The target was an MmcQ/YjbR family DNA-binding protein from Kineosporia.

Target sequence: MDGTALRALAVKIAGSLPSAELCFPFGPETEVAKVAGKVFFLTAELRGEQLVTVKCEPEDGLALQEQFRDTVIPGYHMNKKHWISVRGGDEVDRALVDELVRTSYTLVVDTLPRAKRPGLSATAMKGILTEDD

Starting nanobody, numbered sequentially along the chain: QVQLVESGGGMVQPGGSLRLSCAASGFTFSRHSMHWVRRAPGKGPEWVSTIFPGGSYAYYADSVKGRFTISRDNAKNTLYLQMNSLKPEDTALYYCAKGGGSFIRGGGGFDYWGQGTQVTVSS

Folding the sequences together gives this model.
Amino acid sequence: MDGTALRALAVKIAGSLPSAELCFPFGPETEVAKVAGKVFFLTAELRGEQLVTVKCEPEDGLALQEQFRDTVIPGYHMNKKHWISVRGGDEVDRALVDELVRTSYTLVVDTLPRAKRPGLSATAMKGILTEDD
Amino acid sequence: QVQLVESGGGMVQPGGSLRLSCAASGFTFSRHSMHWVRRAPGKGPEWVSTIFPGGSYAYYADSVKGRFTISRDNAKNTLYLQMNSLKPEDTALYYCAKGGGSFIRGGGGFDYWGQGTQVTVSS
């Protein structure tokens, strides 16, 4: 998929996640998603290219950069050990984007105190909201 | 403590199929990438496939691409490898693994391994 399609899909997935808040802290070219005040997703434009940046386990990030040498790069504007950036490319499909955005959200939620975590089951991560519990 | 237990190995003729399973315990299975690695007789470990925590994305060594399918059931803490069109070259001890990430480098970067399950492909 191209970079414009990549950004649109990634933003849609990020915005569908429980308690996700989208904002533009650095202007319209950089969209950020947070859960309980913590960043789990950002988009940026670098030299005319759309980048989607997500949190990733360091080992998975290295593996993706080796598998997709020019498409997956160290995280732009973020800690490069725990974050990766994705460009558009023919090898970027919906399954990869869905996996990366949802995994980033889960990794960030896991850093939260239990009281601050969205009150959701694992299945609710597909966009189903739960009432007060 | 982390435990990984492989099963489903056996003897099969060339062109046959097997499905391997790996039962995982001692960690939050759904938060981790999982891997299949194999060791042929007299050879070092060879990475086979990786599946991401959500199960929506997986990737494969060139030698098995199109023949093997990795999958996971996060509700059952179980990793699978469906092996089709098996060849004598696929004969190996198969391990599921947690951790690691280098696909190009020989030798494991994986933190935990099971005991392995033997797959033998011969006529």
């Amino acid at each position: 998929m191209d970079g414009t399609a990549l950004r649109a899909l990634a933003v849609k997935i990020a915005g569908s996640l429980p308690s996700a808040e989208l904002c533009f802290p650095f202007g319209p070219e950089t969209e950020v998603a947070k859960v309980a005040g913590k960043v789990f997703f950002l988009t940026a434009e670098l030299r005319g290219e759309q980048l989607v940046t997500v949190k990733c386990e360091p080992e998975d990030g290295l593996a993706l950069q080796e598998q997709f040498r020019d498409t997956v790069i160290p995280g732009y504007h973020m800690n490069k050990k725990h974050w990766i950036s994705v460009r558009g490319g023919d090898e970027v499909d919906r399954a990869l984007v869905d996996e990366l955005v949802r995994t980033s959200y889960t990794l960030v939620v896991d850093t939260l105190p239990r009281a601050k975590r969205p009150g959701l089951s694992a299945t609710a991560m597909k966009g189903i909201l739960t009432e007060d519990d | 403590q982390v435990q990984l237990v492989e099963s489903g190995g056996g003897m099969v003729q060339p062109g046959g199929s097997l499905r391997l399973s790996c039962a995982a315990s001692g960690f939050t299975f759904s938060r981790h990438s999982m891997h299949w690695v194999r060791r042929a007789p007299g050879k070092g470990p060879e990475w086979v496939s990786t599946i991401f925590p959500g199960g929506s994305y997986a990737y494969y060594a060139d030698s098995v691409k199109g023949r093997f399918t990795i999958s996971r059931d996060n509700a059952k803490n179980t990793l699978y490898l469906q092996m089709n069109s098996l060849k004598p070259e696929d004969t190996a001890l198969y391990y599921c693994a947690k951790g690691g990430g280098s696909f190009i480098r020989g030798g494991g970067g994986f933190d935990y391994w099971g005991q392995g399950t033997q797959v033998t492909v011969s006529s």

All structures and changes in binding described here were computed, and none was measured.

Step 1, Gly55Asp, was strongly disfavored by the calculation relative to the starting design, which remained the parent. In the binder's CDR2, Gly55 had made a backbone hydrogen bond to target Glu99, and the variant could not be placed reliably on the target. The new carboxylate probably repelled that glutamate, and the loop may also have needed glycine's flexibility.

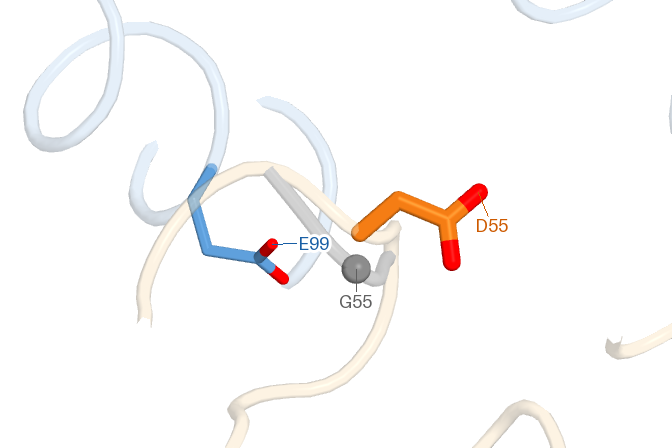
Gly55Asp laid onto the parent's pose, with the old side chain in gray, the new one in orange and target Glu99 in blue. Only one of the repeated predictions is pictured each time, with dashes for its possible hydrogen bonds; the text counts only contacts that most of the models share.

Step 2, Pro53Tyr, scored below the parent and was dropped. This CDR2 proline had only grazed target Asp60, Glu99 and Thr103, and with tyrosine the binding mode became uncertain. A large aromatic ring may have crowded the site, or the loop may have relied on proline for its shape.

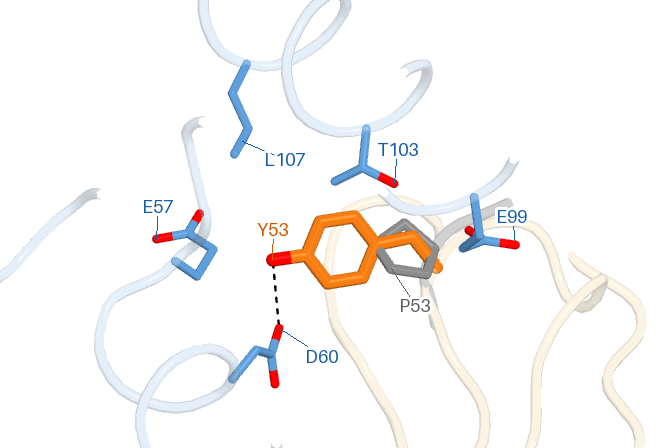
Pro53Tyr with target Glu57, Asp60, Glu99, Thr103 and Leu107.

In step 3, Phe103Ile scored about level with the parent. The CDR3 phenylalanine had no consistent contact with the target, whereas isoleucine rested against target Ala63. This small hydrophobic contact brought no net gain, and the binder kept Phe103.

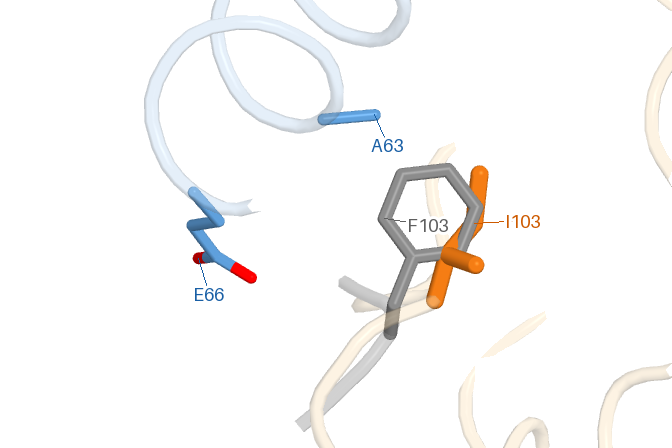
Phe103Ile with target Ala63 and Glu66.

The predicted effect of Ser33His, in step 4, was positive, and this variant became the parent. Both serine and histidine at this CDR1 position hydrogen-bonded to target Asp60, but the binder now sat in a different pose. Histidine's longer reach may have preserved the bond while allowing a better fit elsewhere.

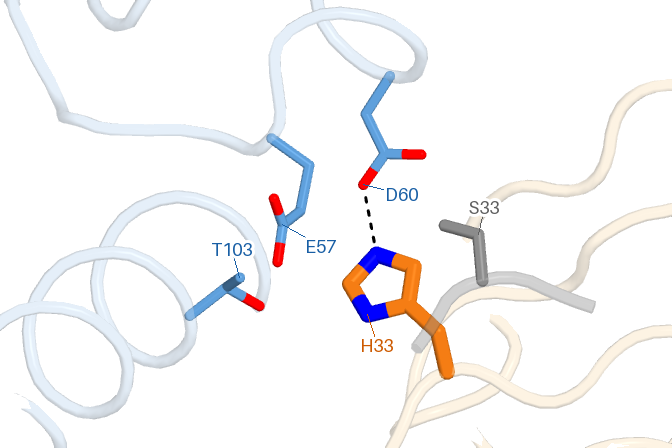
Ser33His with target Glu57, Asp60 and Thr103.

Step 5, Tyr59Trp, scored far below the new parent and was discarded. Tyr59 in CDR2 had hydrogen-bonded to target Asp60 and lain against both that residue and target Ala63. Tryptophan gave no dependable model of the complex, which suggested that an aromatic ring was not enough and that tyrosine's hydroxyl or its particular shape mattered.

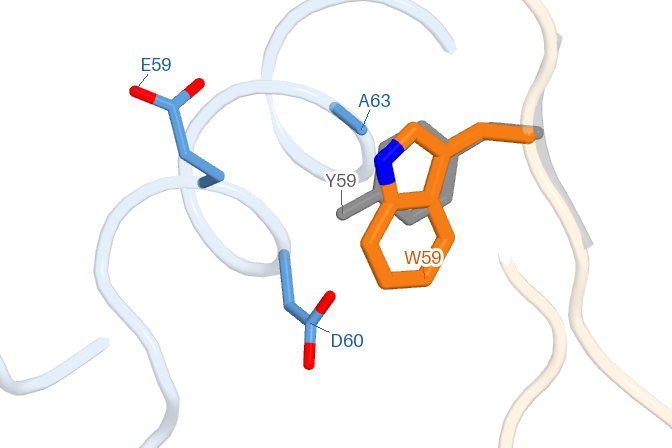
Tyr59Trp laid onto the parent's pose, with target Glu59, Asp60 and Ala63.

For Thr28Lys, step 6, the predicted effect was neutral, and the parent stood. The CDR1 threonine had made backbone and side-chain hydrogen bonds to target Glu131, while lysine leaned against target Asp133 instead. One interaction with the target's acidic C-terminal end appeared to be worth about as much as the other.

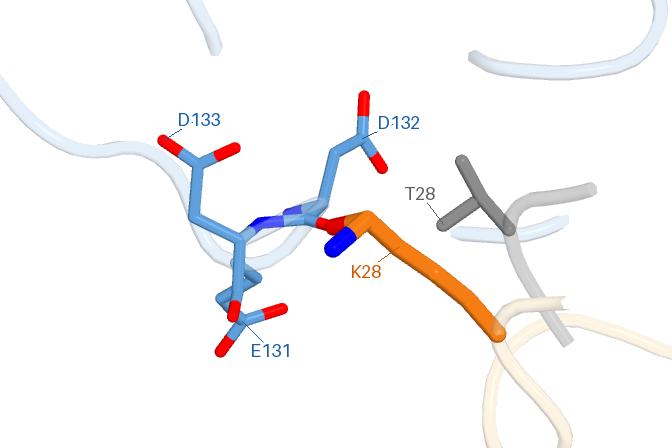
Thr28Lys with target Glu131, Asp132 and Asp133.

In step 7, Tyr57Lys was heavily disfavored by the calculation and was not kept. This CDR2 tyrosine had covered target Ala63, Leu64, Gln67 and Phe68, with hydrogen bonds to Gln67 and the backbone of Ala63. With lysine, no convincing pose emerged. Although the target had many acidic residues, this patch was largely nonpolar, and a flexible, charged chain was probably a poor substitute for a broad ring.

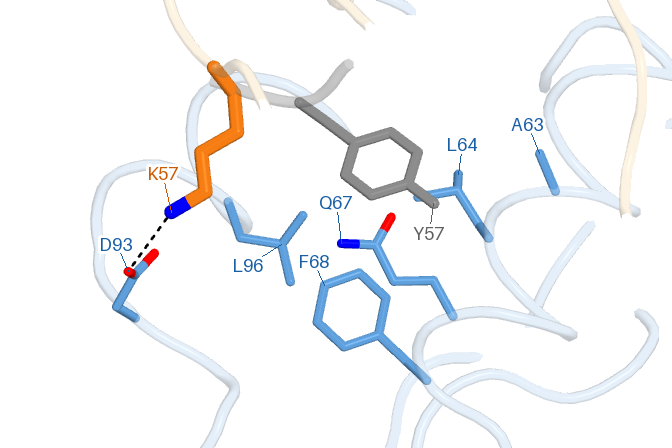
Tyr57Lys with target Ala63, Leu64, Gln67, Phe68, Asp93 and Leu96.

Step 8, Gly108Asp, scored above the parent and was carried forward alongside Ser33His. Neither residue at this CDR3 position made a persistent contact with the target, and a salt bridge between binder Arg105 and target Glu59 was lost. The contacts did not explain the gain, though an effect on the loop's conformation was possible.

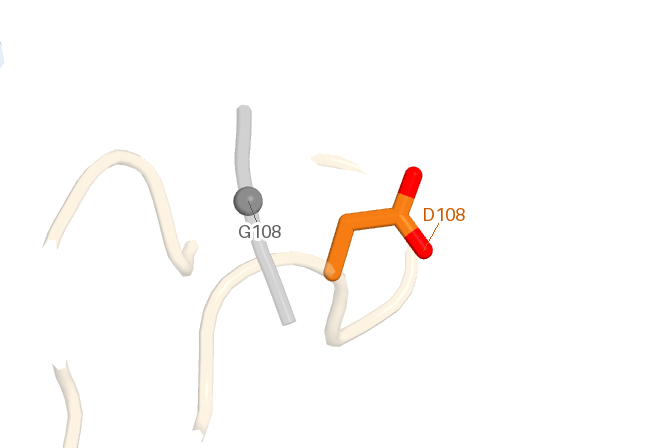
Gly108Asp with the old binder laid onto the new pose and no target residue near enough to draw.

Arg105Lys, in step 9, had a large negative predicted effect and was dropped. In this parent, the CDR3 arginine only brushed target Glu59 and Leu62, yet lysine left the binder without a well-defined pose. Such light contacts hardly accounted for the loss. Since the charge was unchanged, arginine's length or its flat guanidinium group may have mattered.

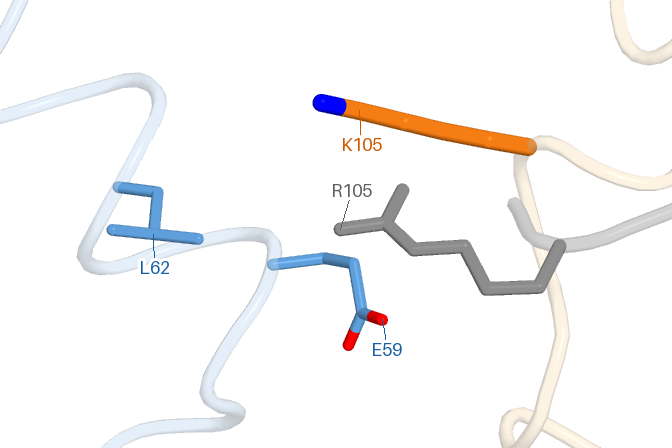
Arg105Lys laid onto the parent's pose, with target Glu59 and Leu62.

In step 10, Gly99Asn was favored by the calculation and joined the two earlier replacements in the parent. The CDR3 glycine had no stable contact, and asparagine only just reached target Glu57. More changed around it: binder His33 packed against target Asp60, binder Ser102 gained a hydrogen bond to target Glu57, and binder Arg105 settled against target Glu59 as binder Ile104 left it. The benefit was therefore probably indirect, arising from a rearranged loop that presented polar side chains to the acidic surface.

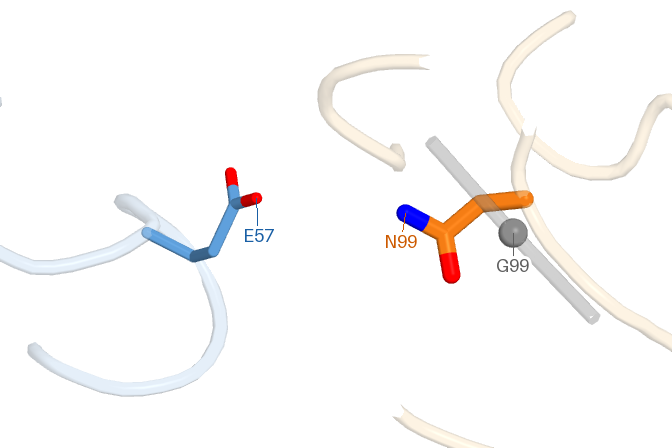
Gly99Asn with target Glu57.

The predicted effect of step 11, Ser56Pro, was strongly negative, so serine stayed. Ser56 in CDR2 had nestled against target Ala95, Leu96 and Glu99, hydrogen-bonding to the glutamate through both backbone and side chain. Proline offered neither an amide hydrogen nor a hydroxyl and would also have constrained the loop, which plausibly explained why the variant had no reliable pose.

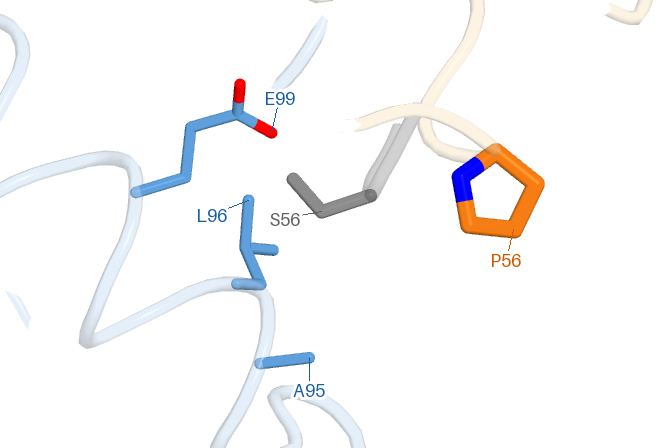
Ser56Pro laid onto the parent's pose, with target Ala95, Leu96 and Glu99.

Step 12, His33Tyr, scored far below the parent and was set aside. Tyrosine still touched target Asp60 but lost histidine's hydrogen bond to it, and the pose shifted. Binder Arg31 gained contacts with target Thr106 and Asp110, including a salt bridge to the latter. Meanwhile, in CDR2, Phe52 left target Asp60, Ser56 left target Ala95, and Tyr57 lost its bond to the backbone of target Ala63. Tyrosine was probably too long to bond to the aspartate as serine and histidine had, and the new salt bridge did not compensate.

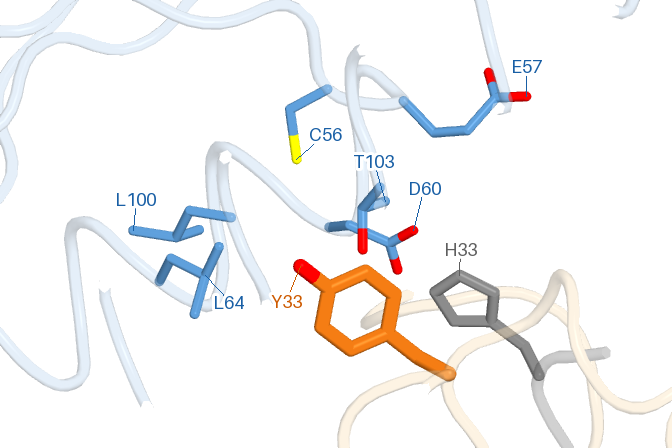
His33Tyr with target Cys56, Glu57, Asp60, Leu64, Leu100 and Thr103.

Ser102Arg, step 13, was strongly disfavored by the calculation and was not adopted. The CDR3 serine had hydrogen-bonded to target Glu57, which arginine merely skimmed. In the shifted pose, binder Gly55 gained a backbone hydrogen bond to target Glu99, but binder Arg105 lost its packing and salt bridge with target Glu59. The complementary charge apparently could not make up for a side chain too long for the site.

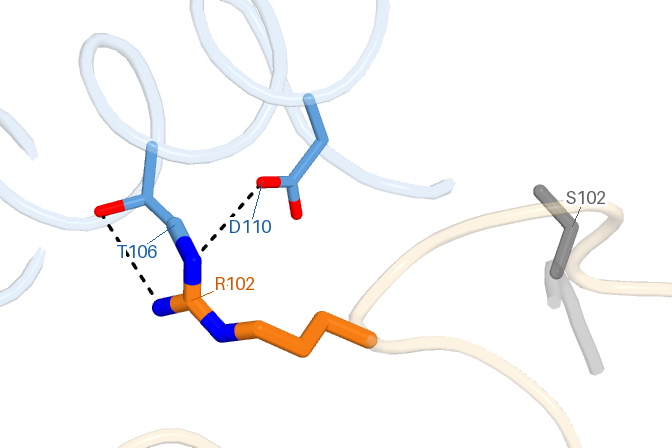
Ser102Arg with the old binder laid onto the new pose, showing target Thr106 and Asp110.

In step 14, Phe52Arg had a large negative predicted effect, leaving the parent unchanged. The CDR2 phenylalanine had packed against target Asp60, Leu96 and Glu99, and the arginine variant could not be positioned with confidence. Despite the neighboring acids, this site seemed to call for a nonpolar ring against the target's leucine.

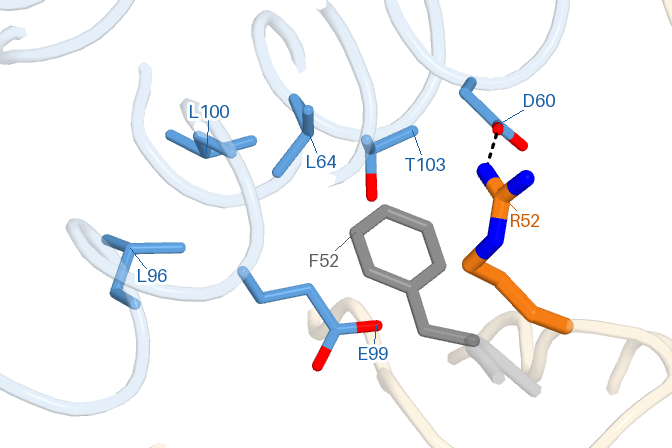
Phe52Arg with target Asp60, Leu64, Leu96, Glu99, Leu100 and Thr103.

Step 15, Gly54Phe, scored below the parent and was not retained. The backbone hydrogen bond from this CDR2 position to target Glu99 survived, and the ring added contacts with the target's Glu99, Arg102, Thr103, Gly127 and Ile128. However, the binder adopted a different pose, so making room for the ring may have cost more than the extra packing returned.

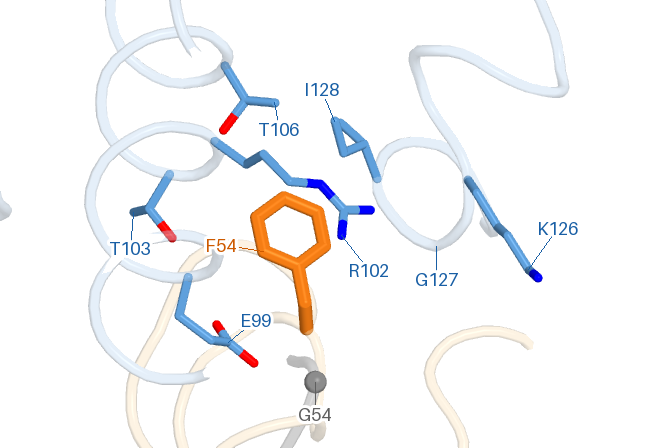
Gly54Phe with target Glu99, Arg102, Thr103, Thr106, Lys126, Gly127 and Ile128.

Phe52Tyr, in step 16, was heavily disfavored by the calculation, and phenylalanine stayed. Where the parent's ring had fitted against target Asp60, Leu96 and Glu99, one added hydroxyl left no trustworthy pose. Together with the arginine result, this pointed to a snug, partly hydrophobic site with little tolerance for extra length or polarity.

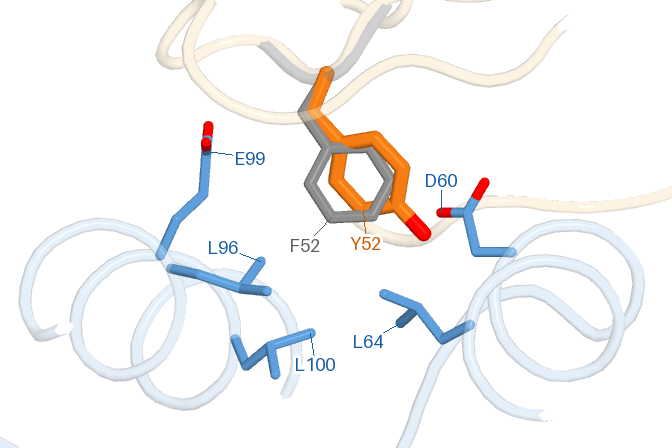
Phe52Tyr laid onto the parent's pose, with target Asp60, Leu64, Leu96, Glu99 and Leu100.

For Ser102Lys, step 17, the predicted effect was strongly negative, and the replacement was dropped. Serine's hydrogen bond to target Glu57 disappeared, lysine found no lasting partner, and the binder took up a different pose. As with arginine, a long cationic chain seemed unable to stand in for a short hydroxyl-bearing one.

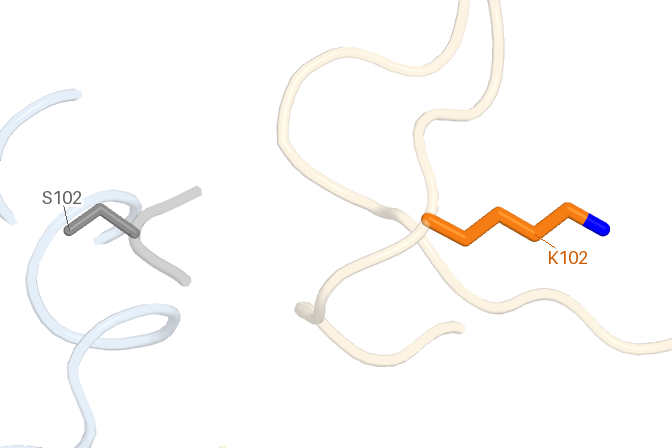
Ser102Lys with the old binder laid onto the new pose and no target residue near enough to draw.

Step 18, Tyr59Ile, scored far below the parent and was discarded. Isoleucine removed both the ring that had lain against target Asp60 and Ala63 and the hydroxyl available to bond to the aspartate, and the pose became uncertain. With both a larger and a smaller hydrophobic residue disfavored, the position probably depended on tyrosine's combination of shape and hydrogen bonding.

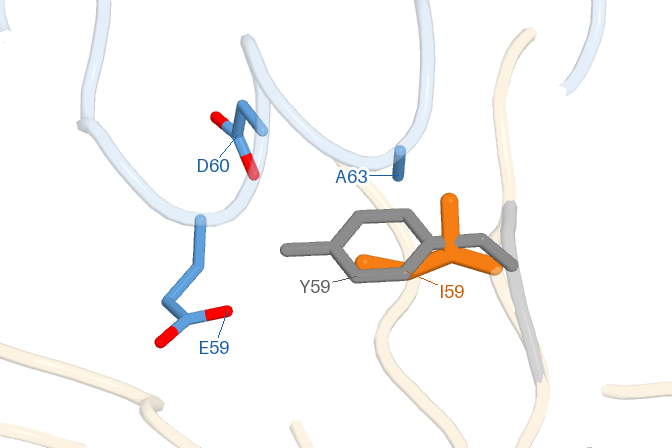
Tyr59Ile laid onto the parent's pose, with target Glu59, Asp60 and Ala63.

The best design overall was Ser33His + Gly99Asn + Gly108Asp. It scored far above the starting nanobody, and its interface was predicted with moderate confidence.

Final sequence: QVQLVESGGGMVQPGGSLRLSCAASGFTFSRHHMHWVRRAPGKGPEWVSTIFPGGSYAYYADSVKGRFTISRDNAKNTLYLQMNSLKPEDTALYYCAKNGGSFIRGGDGFDYWGQGTQVTVSS

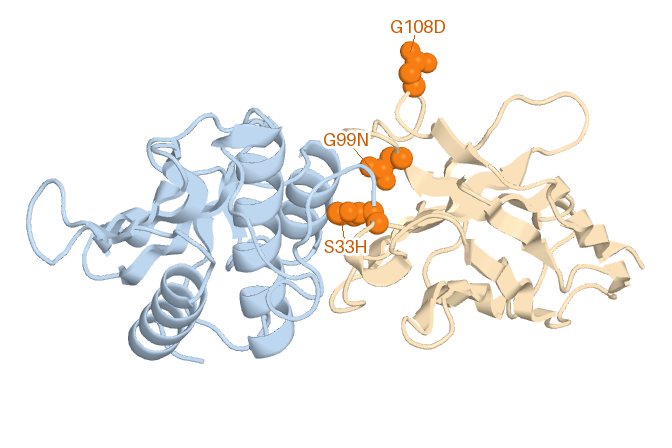
The whole final complex, with the target in pale blue, the binder in pale orange and the side chains that differ from the start as orange spheres.

Against this target, the predictions favored a binder that met the acidic residues with well-placed hydrogen-bond donors and covered the adjacent nonpolar helical surface with aromatic rings. CDR2 carried much of the interface. The preferred residues there were Phe52 against target Leu96, Tyr57 across the target's Ala63, Leu64, Gln67 and Phe68, and Tyr59 bonded to target Asp60. Small residues were favored at binder positions 54 to 56, where Gly54 and Ser56 held target Glu99. In CDR1, histidine at position 33 was the best partner tried for target Asp60. In CDR3, the predictions favored a short donor, Ser102, for target Glu57 and Arg105 for target Glu59, with binder Phe103 lying against both glutamates in the final pose. Binder Asn99 and Asp108 were each preferred to glycine despite little or no direct contact.

The predictions argued against bulky rings at binder positions 53 and 54, an acid at 55 beside target Glu99, and proline at 56. They also disfavored new positive charges at binder positions 52, 57 and 102, however acidic the surroundings looked. Even the conservative replacements Phe52Tyr, Tyr59Trp and Arg105Lys sharply reduced predicted binding, which suggested that side-chain shape and donor placement counted for more than general charge complementarity.